# Designing a nanobody against an acyl carrier protein

A nanobody that is to bind the acyl carrier protein of Stutzerimonas nitrititolerans faces a mixed surface, with hydrophobic helical side chains ringed by aspartates and glutamates. Covering the hydrophobic part also draws water away from nearby charges, which then need other partners. All structures and binding outcomes here are predictions, with no experimental measurements behind them.

Target sequence: MAIVTSQEIKNAFLKANVDFDINTLKADVAFREQGVDSLDFATLLLSIEEAFGVSIPDDKMESLQTIDQICSFVVEHTA

Starting nanobody: QVQLVESGGGLVQAGGSLRLSCAASGSSFIILIQGWYRQAPGKQRELVATIDIRGRITYADSVKGRFTISRDNAKNTVYLQMNSLKPEDTAVYYCRHWVIPEDPLRTYWGQGTQVTVSS

Structure prediction before any mutation:
Amino acid sequence: MAIVTSQEIKNAFLKANVDFDINTLKADVAFREQGVDSLDFATLLLSIEEAFGVSIPDDKMESLQTIDQICSFVVEHTA
Amino acid sequence: QVQLVESGGGLVQAGGSLRLSCAASGSSFIILIQGWYRQAPGKQRELVATIDIRGRITYADSVKGRFTISRDNAKNTVYLQMNSLKPEDTAVYYCRHWVIPEDPLRTYWGQGTQVTVSS
């Protein structure tokens, strides 16, 4: 059983080649509200797929606007 | 809608080379990330290489120094040059594009092209 924390999500983001400081992200605030643009958002989601071996369907991407939402998704899809 | 068509797969001896192509066609769109994935029988699909709209490139550790991703923006085509091929590179290779004609993101996959490396 996988347990995934906000810090583990941020650790995966550190491998992503994005143009902002991962350590400034708040876990309960939407990425767009924290200055993450569309390219960086796509890059973050790609890094999650790679780090946790999950596949994010297009119809779920809108619901993954915060680190907390990504945590929930990964826990449910890595059972 | 975007359609992706891969080509260039085939059978090659170990140590050989292949060049895969992925041509994108369709309505107007902005491609943020272009990537190559592969999946061997009985294994999970894995990322091989990406190139993004800013020109940044990543490679899986298993292919660094052997594979080169590139693109021709005039043709909306991304390439994967695969050198020094090994039997463990045998897989179906897929291209995937992350695209924003709409918000949120959409991704598109090609149908795959088989690469078989014999020893």
């Amino acid at each position: 059983m996988a347990i995934v924390t906000s810090q583990e999500i941020k650790n995966a983001f550190l491998k992503a080649n994005v143009d902002f400081d991962i350590n400034t992200l708040k876990a309960d605030v939407a990425f767009r509200e924290q200055g993450v643009d569309s390219l960086d958002f796509a890059t973050l989601l790609l890094s999650i797929e790679e780090a946790f071996g999950v596949s994010i369907p297009d119809d779920k991407m809108e619901s993954l606007q915060t680190i907390d939402q990504i945590c929930s998704f990964v826990v449910e899809h890595t059972a | 809608q975007v359609q992706l068509v891969e080509s260039g797969g085939g059978l090659v001896q170990a140590g050989g080379s292949l060049r895969l192509s992925c041509a994108a066609s369709g309505s107007s769109f902005i491609i943020l990330i272009q990537g190559w994935y592969r999946q061997a029988p009985g294994k999970q699909r894995e990322l091989v290489a990406t190139i993004d709209i800013r020109g940044r490139i990543t490679y899986a550790d298993s292919v660094k120094g052997r594979f080169t991703i590139s693109r021709d923006n005039a043709k909306n085509t991304v390439y994967l040059q695969m050198n020094s091929l090994k039997p463990e590179d045998t897989a179906v290779y897929y291209c995937r594009h992350w695209v924003i004609p709409e918000d949120p993101l959409r991704t598109y996959w090609g149908q795959g092209t088989q690469v078989t490396v014999s020893s």

Numbering runs sequentially along each chain, without an antibody scheme. All mutations are in the nanobody, whose CDR1 starts over target Leu39, with CDR2 facing target Asp19, Asp37 and Asp40, and CDR3 spanning target Phe41 to Glu62. Each design is built on, and compared with, the best design so far.

## Leu32 to His, Thr50 to Phe, Asp52 to Ile, Leu105 to Phe

Predicted binding is sharply reduced. In the starting design, Leu32 (CDR1) and Asp52 (CDR2) rest on target Leu39, Thr50 (CDR2) grazes target Leu46, and Leu105 (CDR3) covers target Phe41, Ala42 and Met61. The mutant has no reliable modelled arrangement, so the cause cannot be traced.

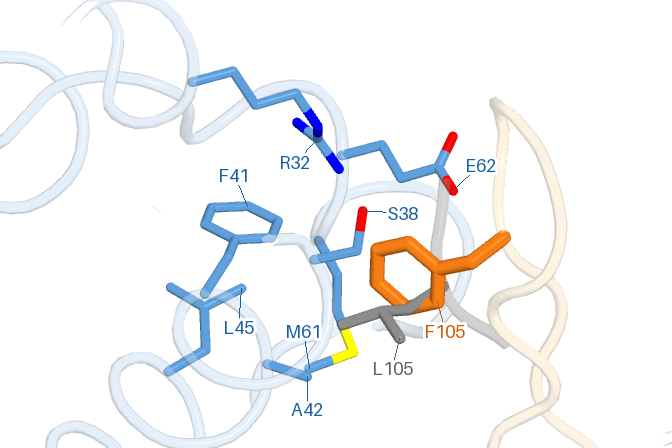
Leu105 to Phe near target Phe41, Ala42 and Met61, with the old side chain gray, the new one orange and target residues blue. Only one of the repeated predictions is pictured each time, with dashes for its possible hydrogen bonds; the text goes by what most predictions agree on, which may be fewer bonds.

## Leu32 to Trp, Ile33 to Trp, Pro104 to Arg

This design ranks lower. In CDR1, Trp32 keeps the leucine's contacts, but Trp33 reaches only target Leu46, whereas isoleucine also met Leu39, Ala42 and Thr43. The indole may be too bulky to settle against this helix. In CDR3, Arg104 only brushes target Glu62, against which proline packed.

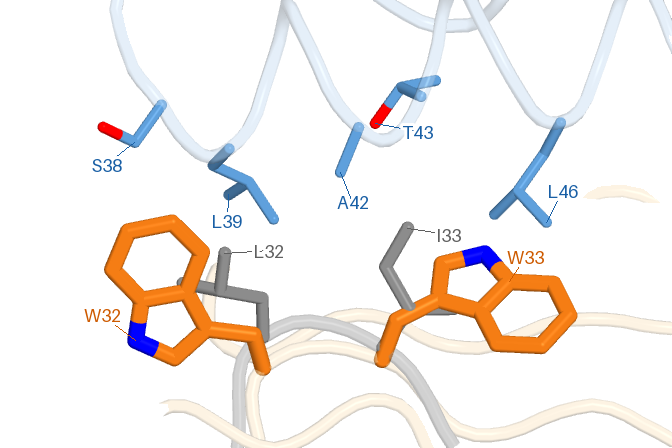
Leu32 to Trp and Ile33 to Trp beside target Ser38, Leu39 and Leu46.

## Arg56 to Glu, Arg96 to Tyr, Pro104 to Ala, Arg106 to His

Predicted affinity falls. Two salt bridges disappear, from Arg56 (CDR2) to target Asp19 and from Arg96 (CDR3) to target Glu49, and Ala104 scarcely reaches target Glu62. New hydrogen bonds from Glu56 to target Asn17 and from His106 (CDR3) to target Asp58 apparently cannot offset the loss of positive charge.

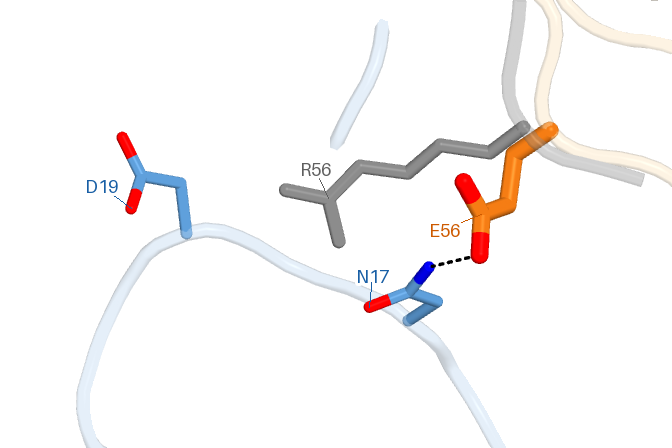
Arg56 to Glu beside target Asn17 and Asp19.

## Glu102 to Gly, Pro104 to Arg

Predicted binding is improved, and both CDR3 mutations are carried forward. Arg104 lies against target Glu62 much as proline did, while position 102 has no lasting contact before or after. The contacts do not explain the gain, though a more positive loop may suit the acidic surface.

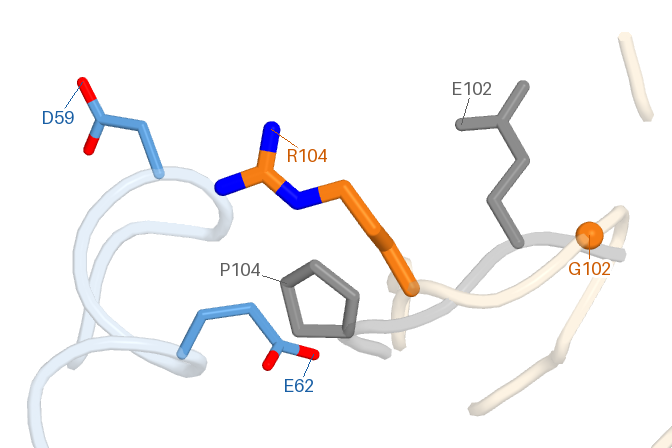
Pro104 to Arg and Glu102 to Gly with target Asp59 and Glu62.

## Leu32 to Thr, Ile57 to Tyr, Leu105 to Met, Arg106 to Lys

The modelled interaction gets weaker. Met105 keeps the leucine's partners, and positions 57 (CDR2) and 106 remain marginal. The shorter Thr32, however, leaves target Ser38 and hardly meets Leu39. Nanobody Ile33 and Trp98 also lose target Thr43 and Leu45 respectively, suggesting looser packing along the helix.

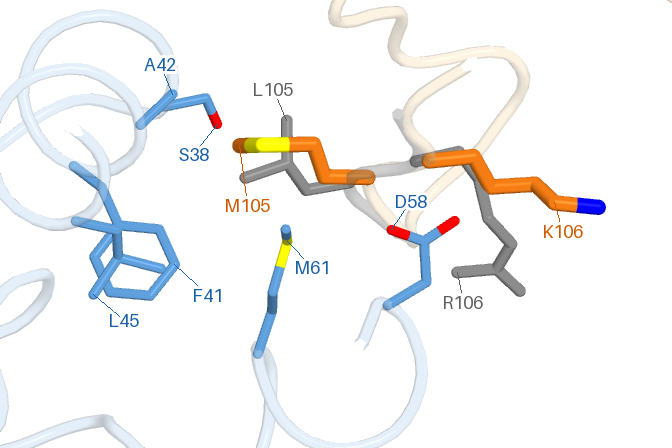
Leu105 to Met and Arg106 to Lys near target Phe41, Asp58 and Met61.

## Trp98 to Phe, Thr107 to Phe

This CDR3 variant is expected to be a weaker binder. Trp98 spans target Ala42, Leu45, Leu46, Glu49 and Met61, and the smaller ring gives up Leu45 and Glu49. Phe107 adds packing on target Pro57 and Asp58 but lacks the hydroxyl that hydrogen-bonded to Asp58. Either loss could be responsible.

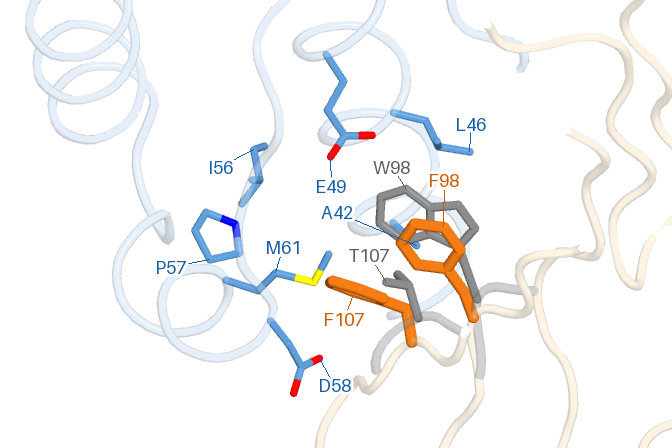
Trp98 to Phe and Thr107 to Phe with target Leu46, Asp58 and Met61.

## Thr50 to Tyr, Trp98 to Lys

Predicted binding is reduced. Tyr50 sits more firmly on target Leu46 than threonine did, but Leu46 is also the only partner left to Lys98, which forms no salt bridge with target Glu49. A thin, charged chain is probably a poor cover for this hydrophobic patch.

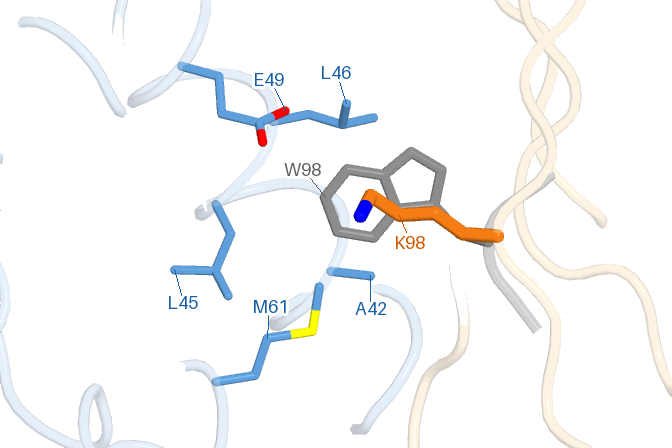
Trp98 to Lys among target Ala42, Leu45, Leu46, Glu49 and Met61.

## Trp98 to Phe, Pro101 to Glu, Gly102 to Asp

The design ranks higher and becomes the best so far. Phe98 retains just target Ala42 and Leu46, and the two new CDR3 acids make no steady target contact. Nanobody Leu105 gains a backbone hydrogen bond to target Glu62, hinting at a change in loop shape. Phenylalanine is evidently tolerated at 98, and adding negative charge away from the interface need not hurt.

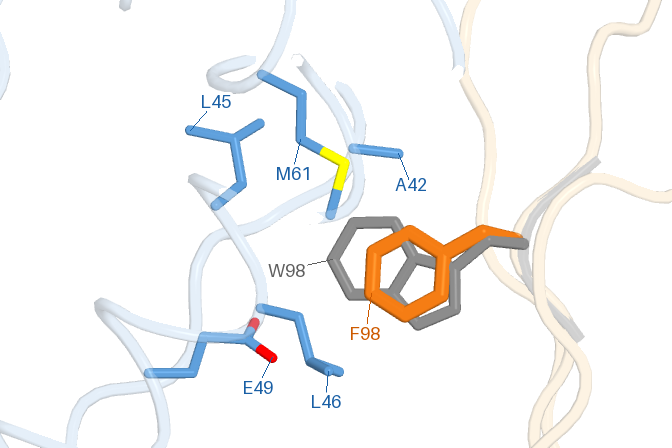
Trp98 to Phe with target Ala42, Leu46 and Met61.

## Arg54 to Gln, Arg56 to Ser, Phe98 to Tyr

Predicted affinity drops. Tyr98 reaches target Met61 and hydrogen-bonds to Glu49, but CDR2 loses its salt bridges: Arg54 paired with target Asp19, Asp37 and Asp40, and Arg56 with Asp19 and Asp40. Gln54 stays on target Leu39 and Ser56 bonds to target Asn17, yet neither neutral residue can balance the aspartates.

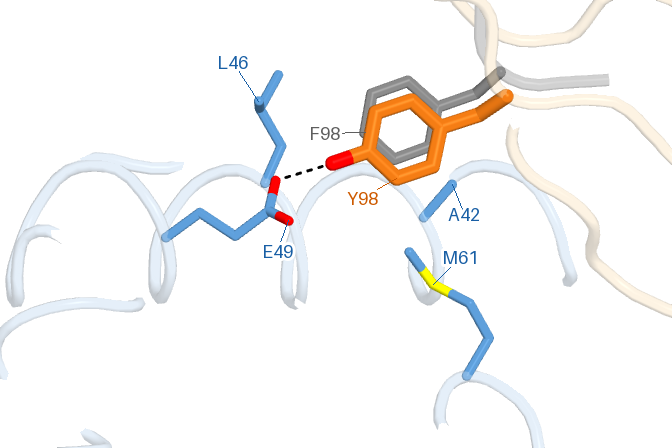
Phe98 to Tyr near target Ala42, Leu46, Glu49 and Met61.

## Arg56 to Gly, Arg96 to Ser

The modelled interaction gets much weaker, and the nanobody can no longer be placed with confidence. These arginines paired with separate acidic regions, target Asp19 and Asp40 for one and Glu49 for the other. Removing both plausibly takes away two anchors at once.

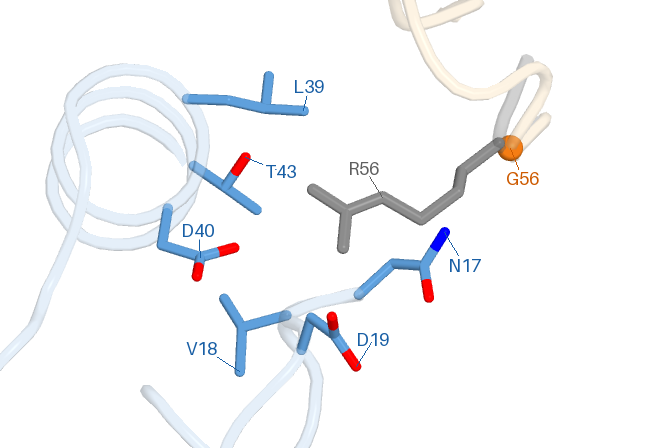
Arg56 to Gly near target Asn17, Asp19 and Asp40.

## Arg54 to Tyr, Ile57 to Ser

A weaker binder is expected. Tyr54 still lies on target Leu39 but cannot replace the salt bridges, and nanobody Arg56 also loses target Asp40. Ser57 gives up only a faint touch on target Asn17, so the missing charge is the likelier cause.

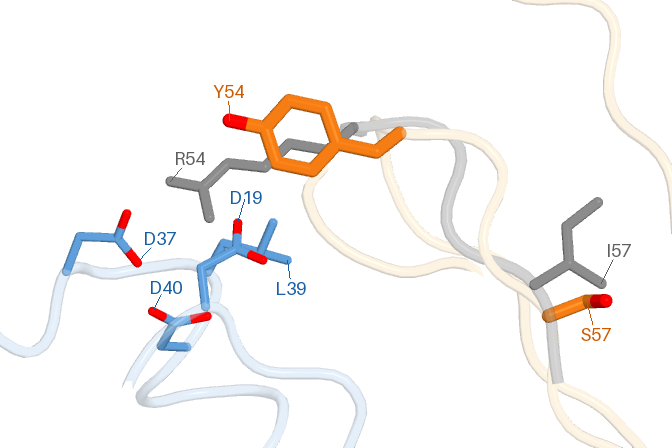
Arg54 to Tyr and Ile57 to Ser near target Asp19, Asp37, Leu39 and Asp40.

## Asp52 to Trp, Arg54 to Met

Predicted affinity falls steeply. Trp52 trades target Leu39 for Thr43 and Leu46, hydrogen-bonding to the threonine, while Met54 holds none of the arginine's contacts. Nanobody Arg56 loses target Asp40 too. The new packing seems a poor exchange for pairing the aspartates.

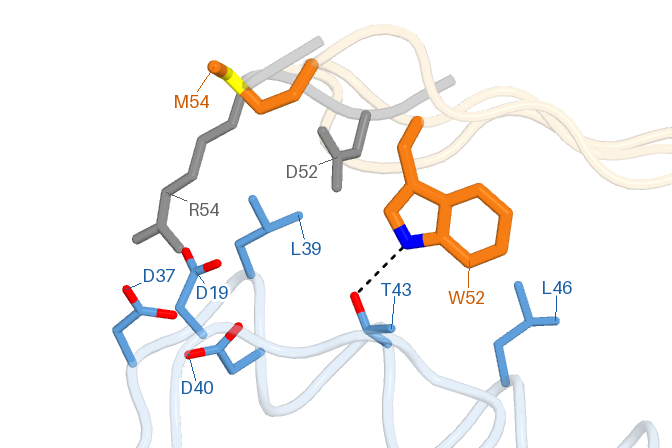
Arg54 to Met and Asp52 to Trp with target Asp19, Asp37, Asp40 and Thr43.

## Leu32 to Asp, Arg54 to Leu, Phe98 to Met, Arg104 to Tyr

This combination ranks far lower. Asp32 brings a charge beside target Leu39 and makes little contact with it, Leu54 forfeits the salt bridges, and Met98 keeps only target Leu46. Tyr104 does pack on target Glu62, but hydrophobic cover and charge pairing have suffered together.

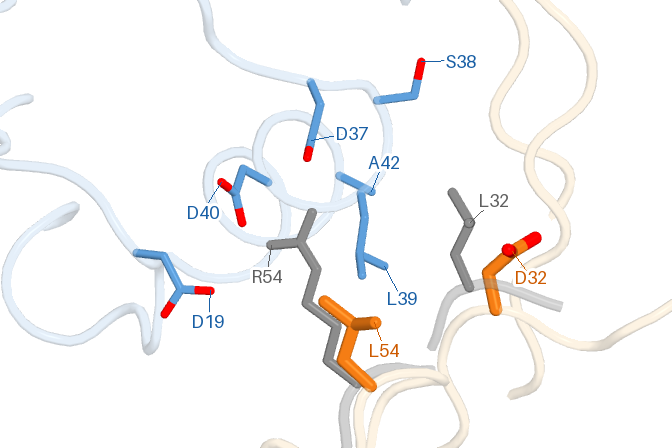
Arg54 to Leu and Leu32 to Asp near target Asp19, Asp37, Leu39 and Asp40.

## Ile33 to Leu, Arg96 to Asn, Phe98 to Met, Ile100 to Tyr

Predicted binding is greatly reduced, with no dependable model of the complex. Ile33 and Phe98 both covered target Ala42, Arg96 paired with target Glu49, and Ile100 (CDR3) only skimmed target Ser38. Disturbing the central packing and its neighboring salt bridge together may be too much.

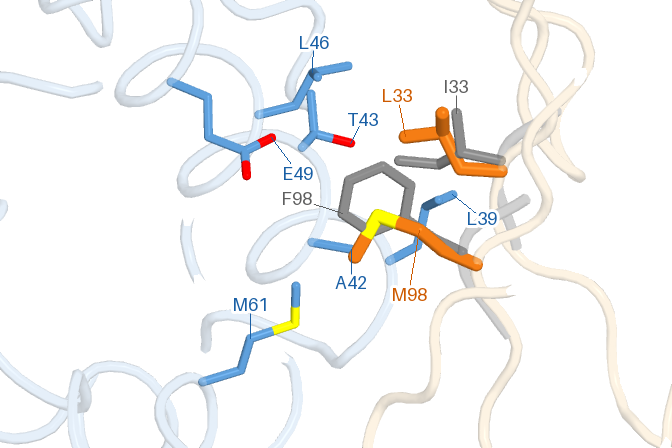
Ile33 to Leu and Phe98 to Met near target Leu39, Ala42 and Leu46.

## Ile30 to Arg, Ile53 to Ser, Phe98 to Trp, Leu105 to Ile

Predicted affinity rises, and all four mutations are kept. Trp98 recovers target Leu45, Glu49 and Met61, and nanobody Arg104 now forms a salt bridge with target Glu62. Ile105 preserves the leucine's packing, though not its backbone hydrogen bond. Ser53 (CDR2) largely releases target Leu39, and position 30 (CDR1) still has no steady partner. The broader ring and the new ion pair are plausible contributors, but neither is tested alone.

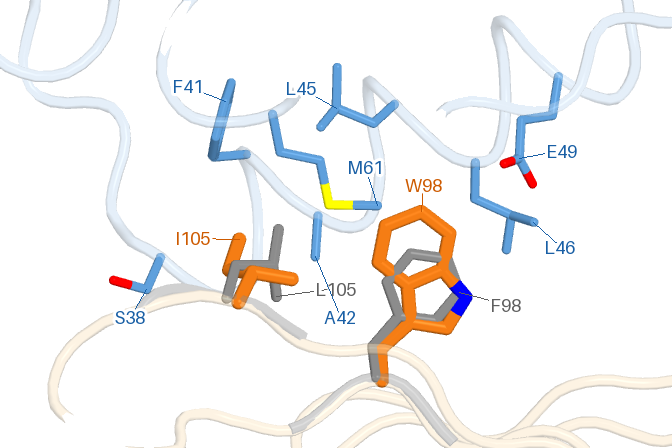
Leu105 to Ile and Phe98 to Trp with target Phe41, Ala42, Leu46 and Met61.

## Arg104 to Pro, Thr107 to Ser

The result is expected to be a much weaker binder. Pro104 touches target Glu62 without a salt bridge. Ser107 keeps the backbone hydrogen bond to target Asp58 but loses the side-chain one, perhaps because serine holds its hydroxyl less firmly in place than branched threonine.

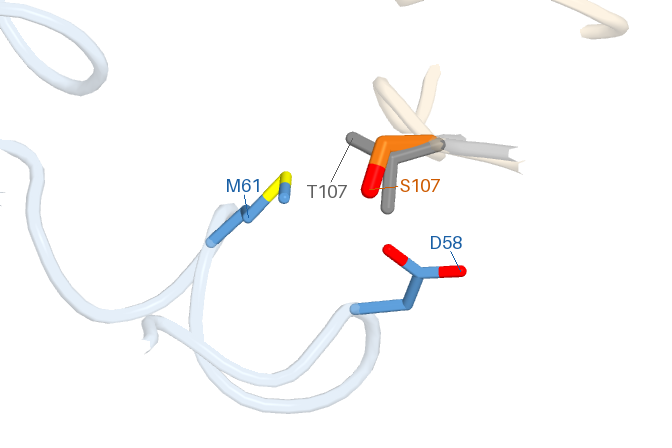
Thr107 to Ser beside target Asp58 and Met61.

## Asp52 to Trp, Arg56 to Ile

The modelled interaction weakens greatly. Trp52 keeps target Leu39 and adds packing and a hydrogen bond at Thr43. Ile56 still touches target Asn17 but loses the bond to its backbone and the salt bridges to Asp19 and Asp40. Again, added bulk does not appear to make up for an arginine.

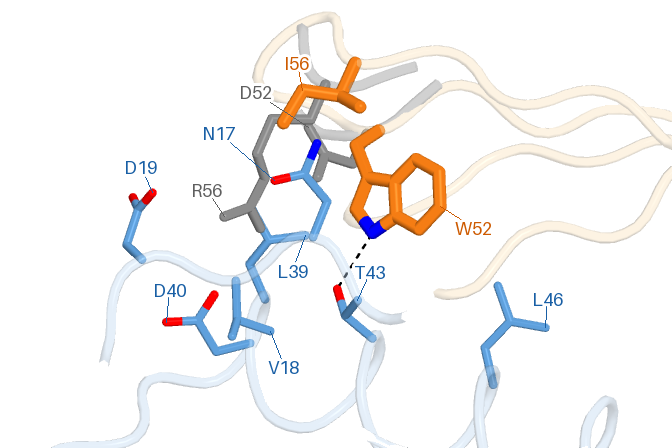
Arg56 to Ile and Asp52 to Trp near target Asn17, Asp19, Asp40 and Thr43.

## Arg54 to Lys, Arg56 to Leu, Trp98 to Ile

This design ranks below the best so far. Lys54 pairs only with target Asp19, Leu56 merely rests on target Asn17, and Ile98 meets only target Leu46. Lysine's compact ammonium group probably cannot span several carboxylates as arginine's broad guanidinium does.

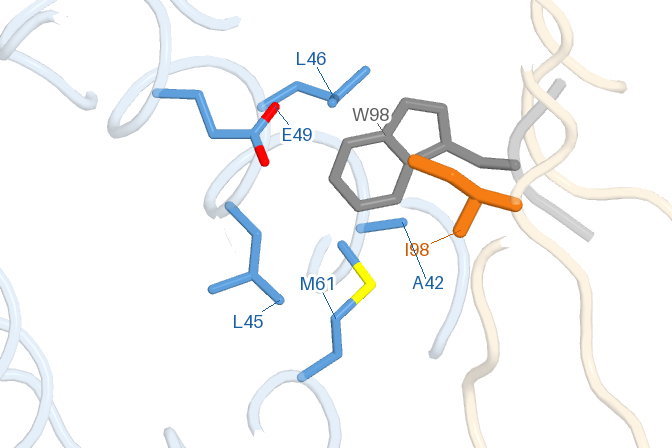
Trp98 to Ile among target Ala42, Leu45, Leu46 and Met61.

## Arg56 to Lys, Trp98 to Met

Predicted binding is reduced. Lys56 retains the salt bridge to target Asp19 but loses Asp40 and the Asn17 backbone, while Met98 touches only target Ala42. Keeping charge at one position and hydrophobicity at the other seems insufficient without the original shapes.

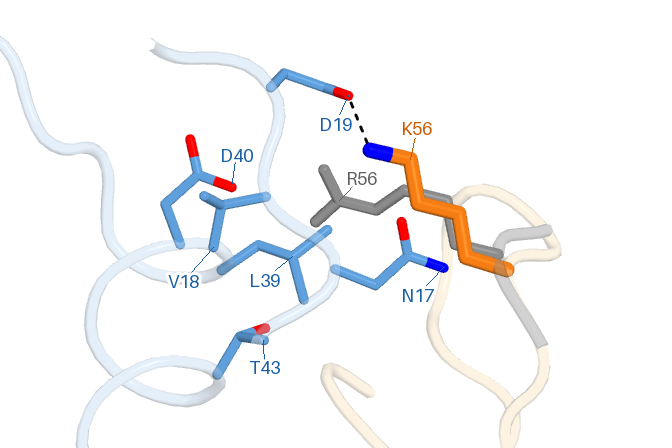
Arg56 to Lys with target Asn17, Asp19 and Asp40.

## What this target wants from a binder

The best design overall differs from the start by Ile30 to Arg, Ile53 to Ser, Pro101 to Glu, Glu102 to Asp, Pro104 to Arg and Leu105 to Ile. It ranks far higher than the starting nanobody, and its interface is predicted with confidence.

Final nanobody: QVQLVESGGGLVQAGGSLRLSCAASGSSFRILIQGWYRQAPGKQRELVATIDSRGRITYADSVKGRFTISRDNAKNTVYLQMNSLKPEDTAVYYCRHWVIEDDRIRTYWGQGTQVTVSS

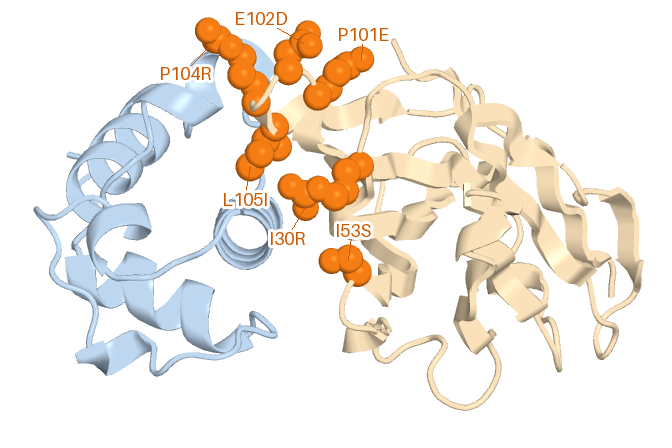
The final complex, with the target pale blue, the nanobody pale orange and side chains that differ from the start as orange spheres.

The predictions favor a hydrophobic center bordered by arginines, although mutations always come in groups and individual roles are inferred. The center wants an aromatic ring at nanobody position 98, with tryptophan reaching furthest across target Ala42, Leu45, Leu46 and Met61. Around it, aliphatic side chains do well: Leu32 on target Leu39, Ile33 on the same helix, and Ile or Leu at 105 on target Phe41 and Met61.

At the rim, the predictions favor Arg54 and Arg56 against target Asp19, Asp37 and Asp40, Arg96 against target Glu49, and Arg104 against target Glu62. Thr107 supplies backbone and side-chain hydrogen bonds to target Asp58.

They disfavor replacing these arginines, even with lysine at 54 or 56, as well as non-aromatic residues at 98, polar residues at 32 and extra bulk at 33, 50 or 52. Positions 30, 101 and 102, which have no steady target contact, appear to leave more freedom.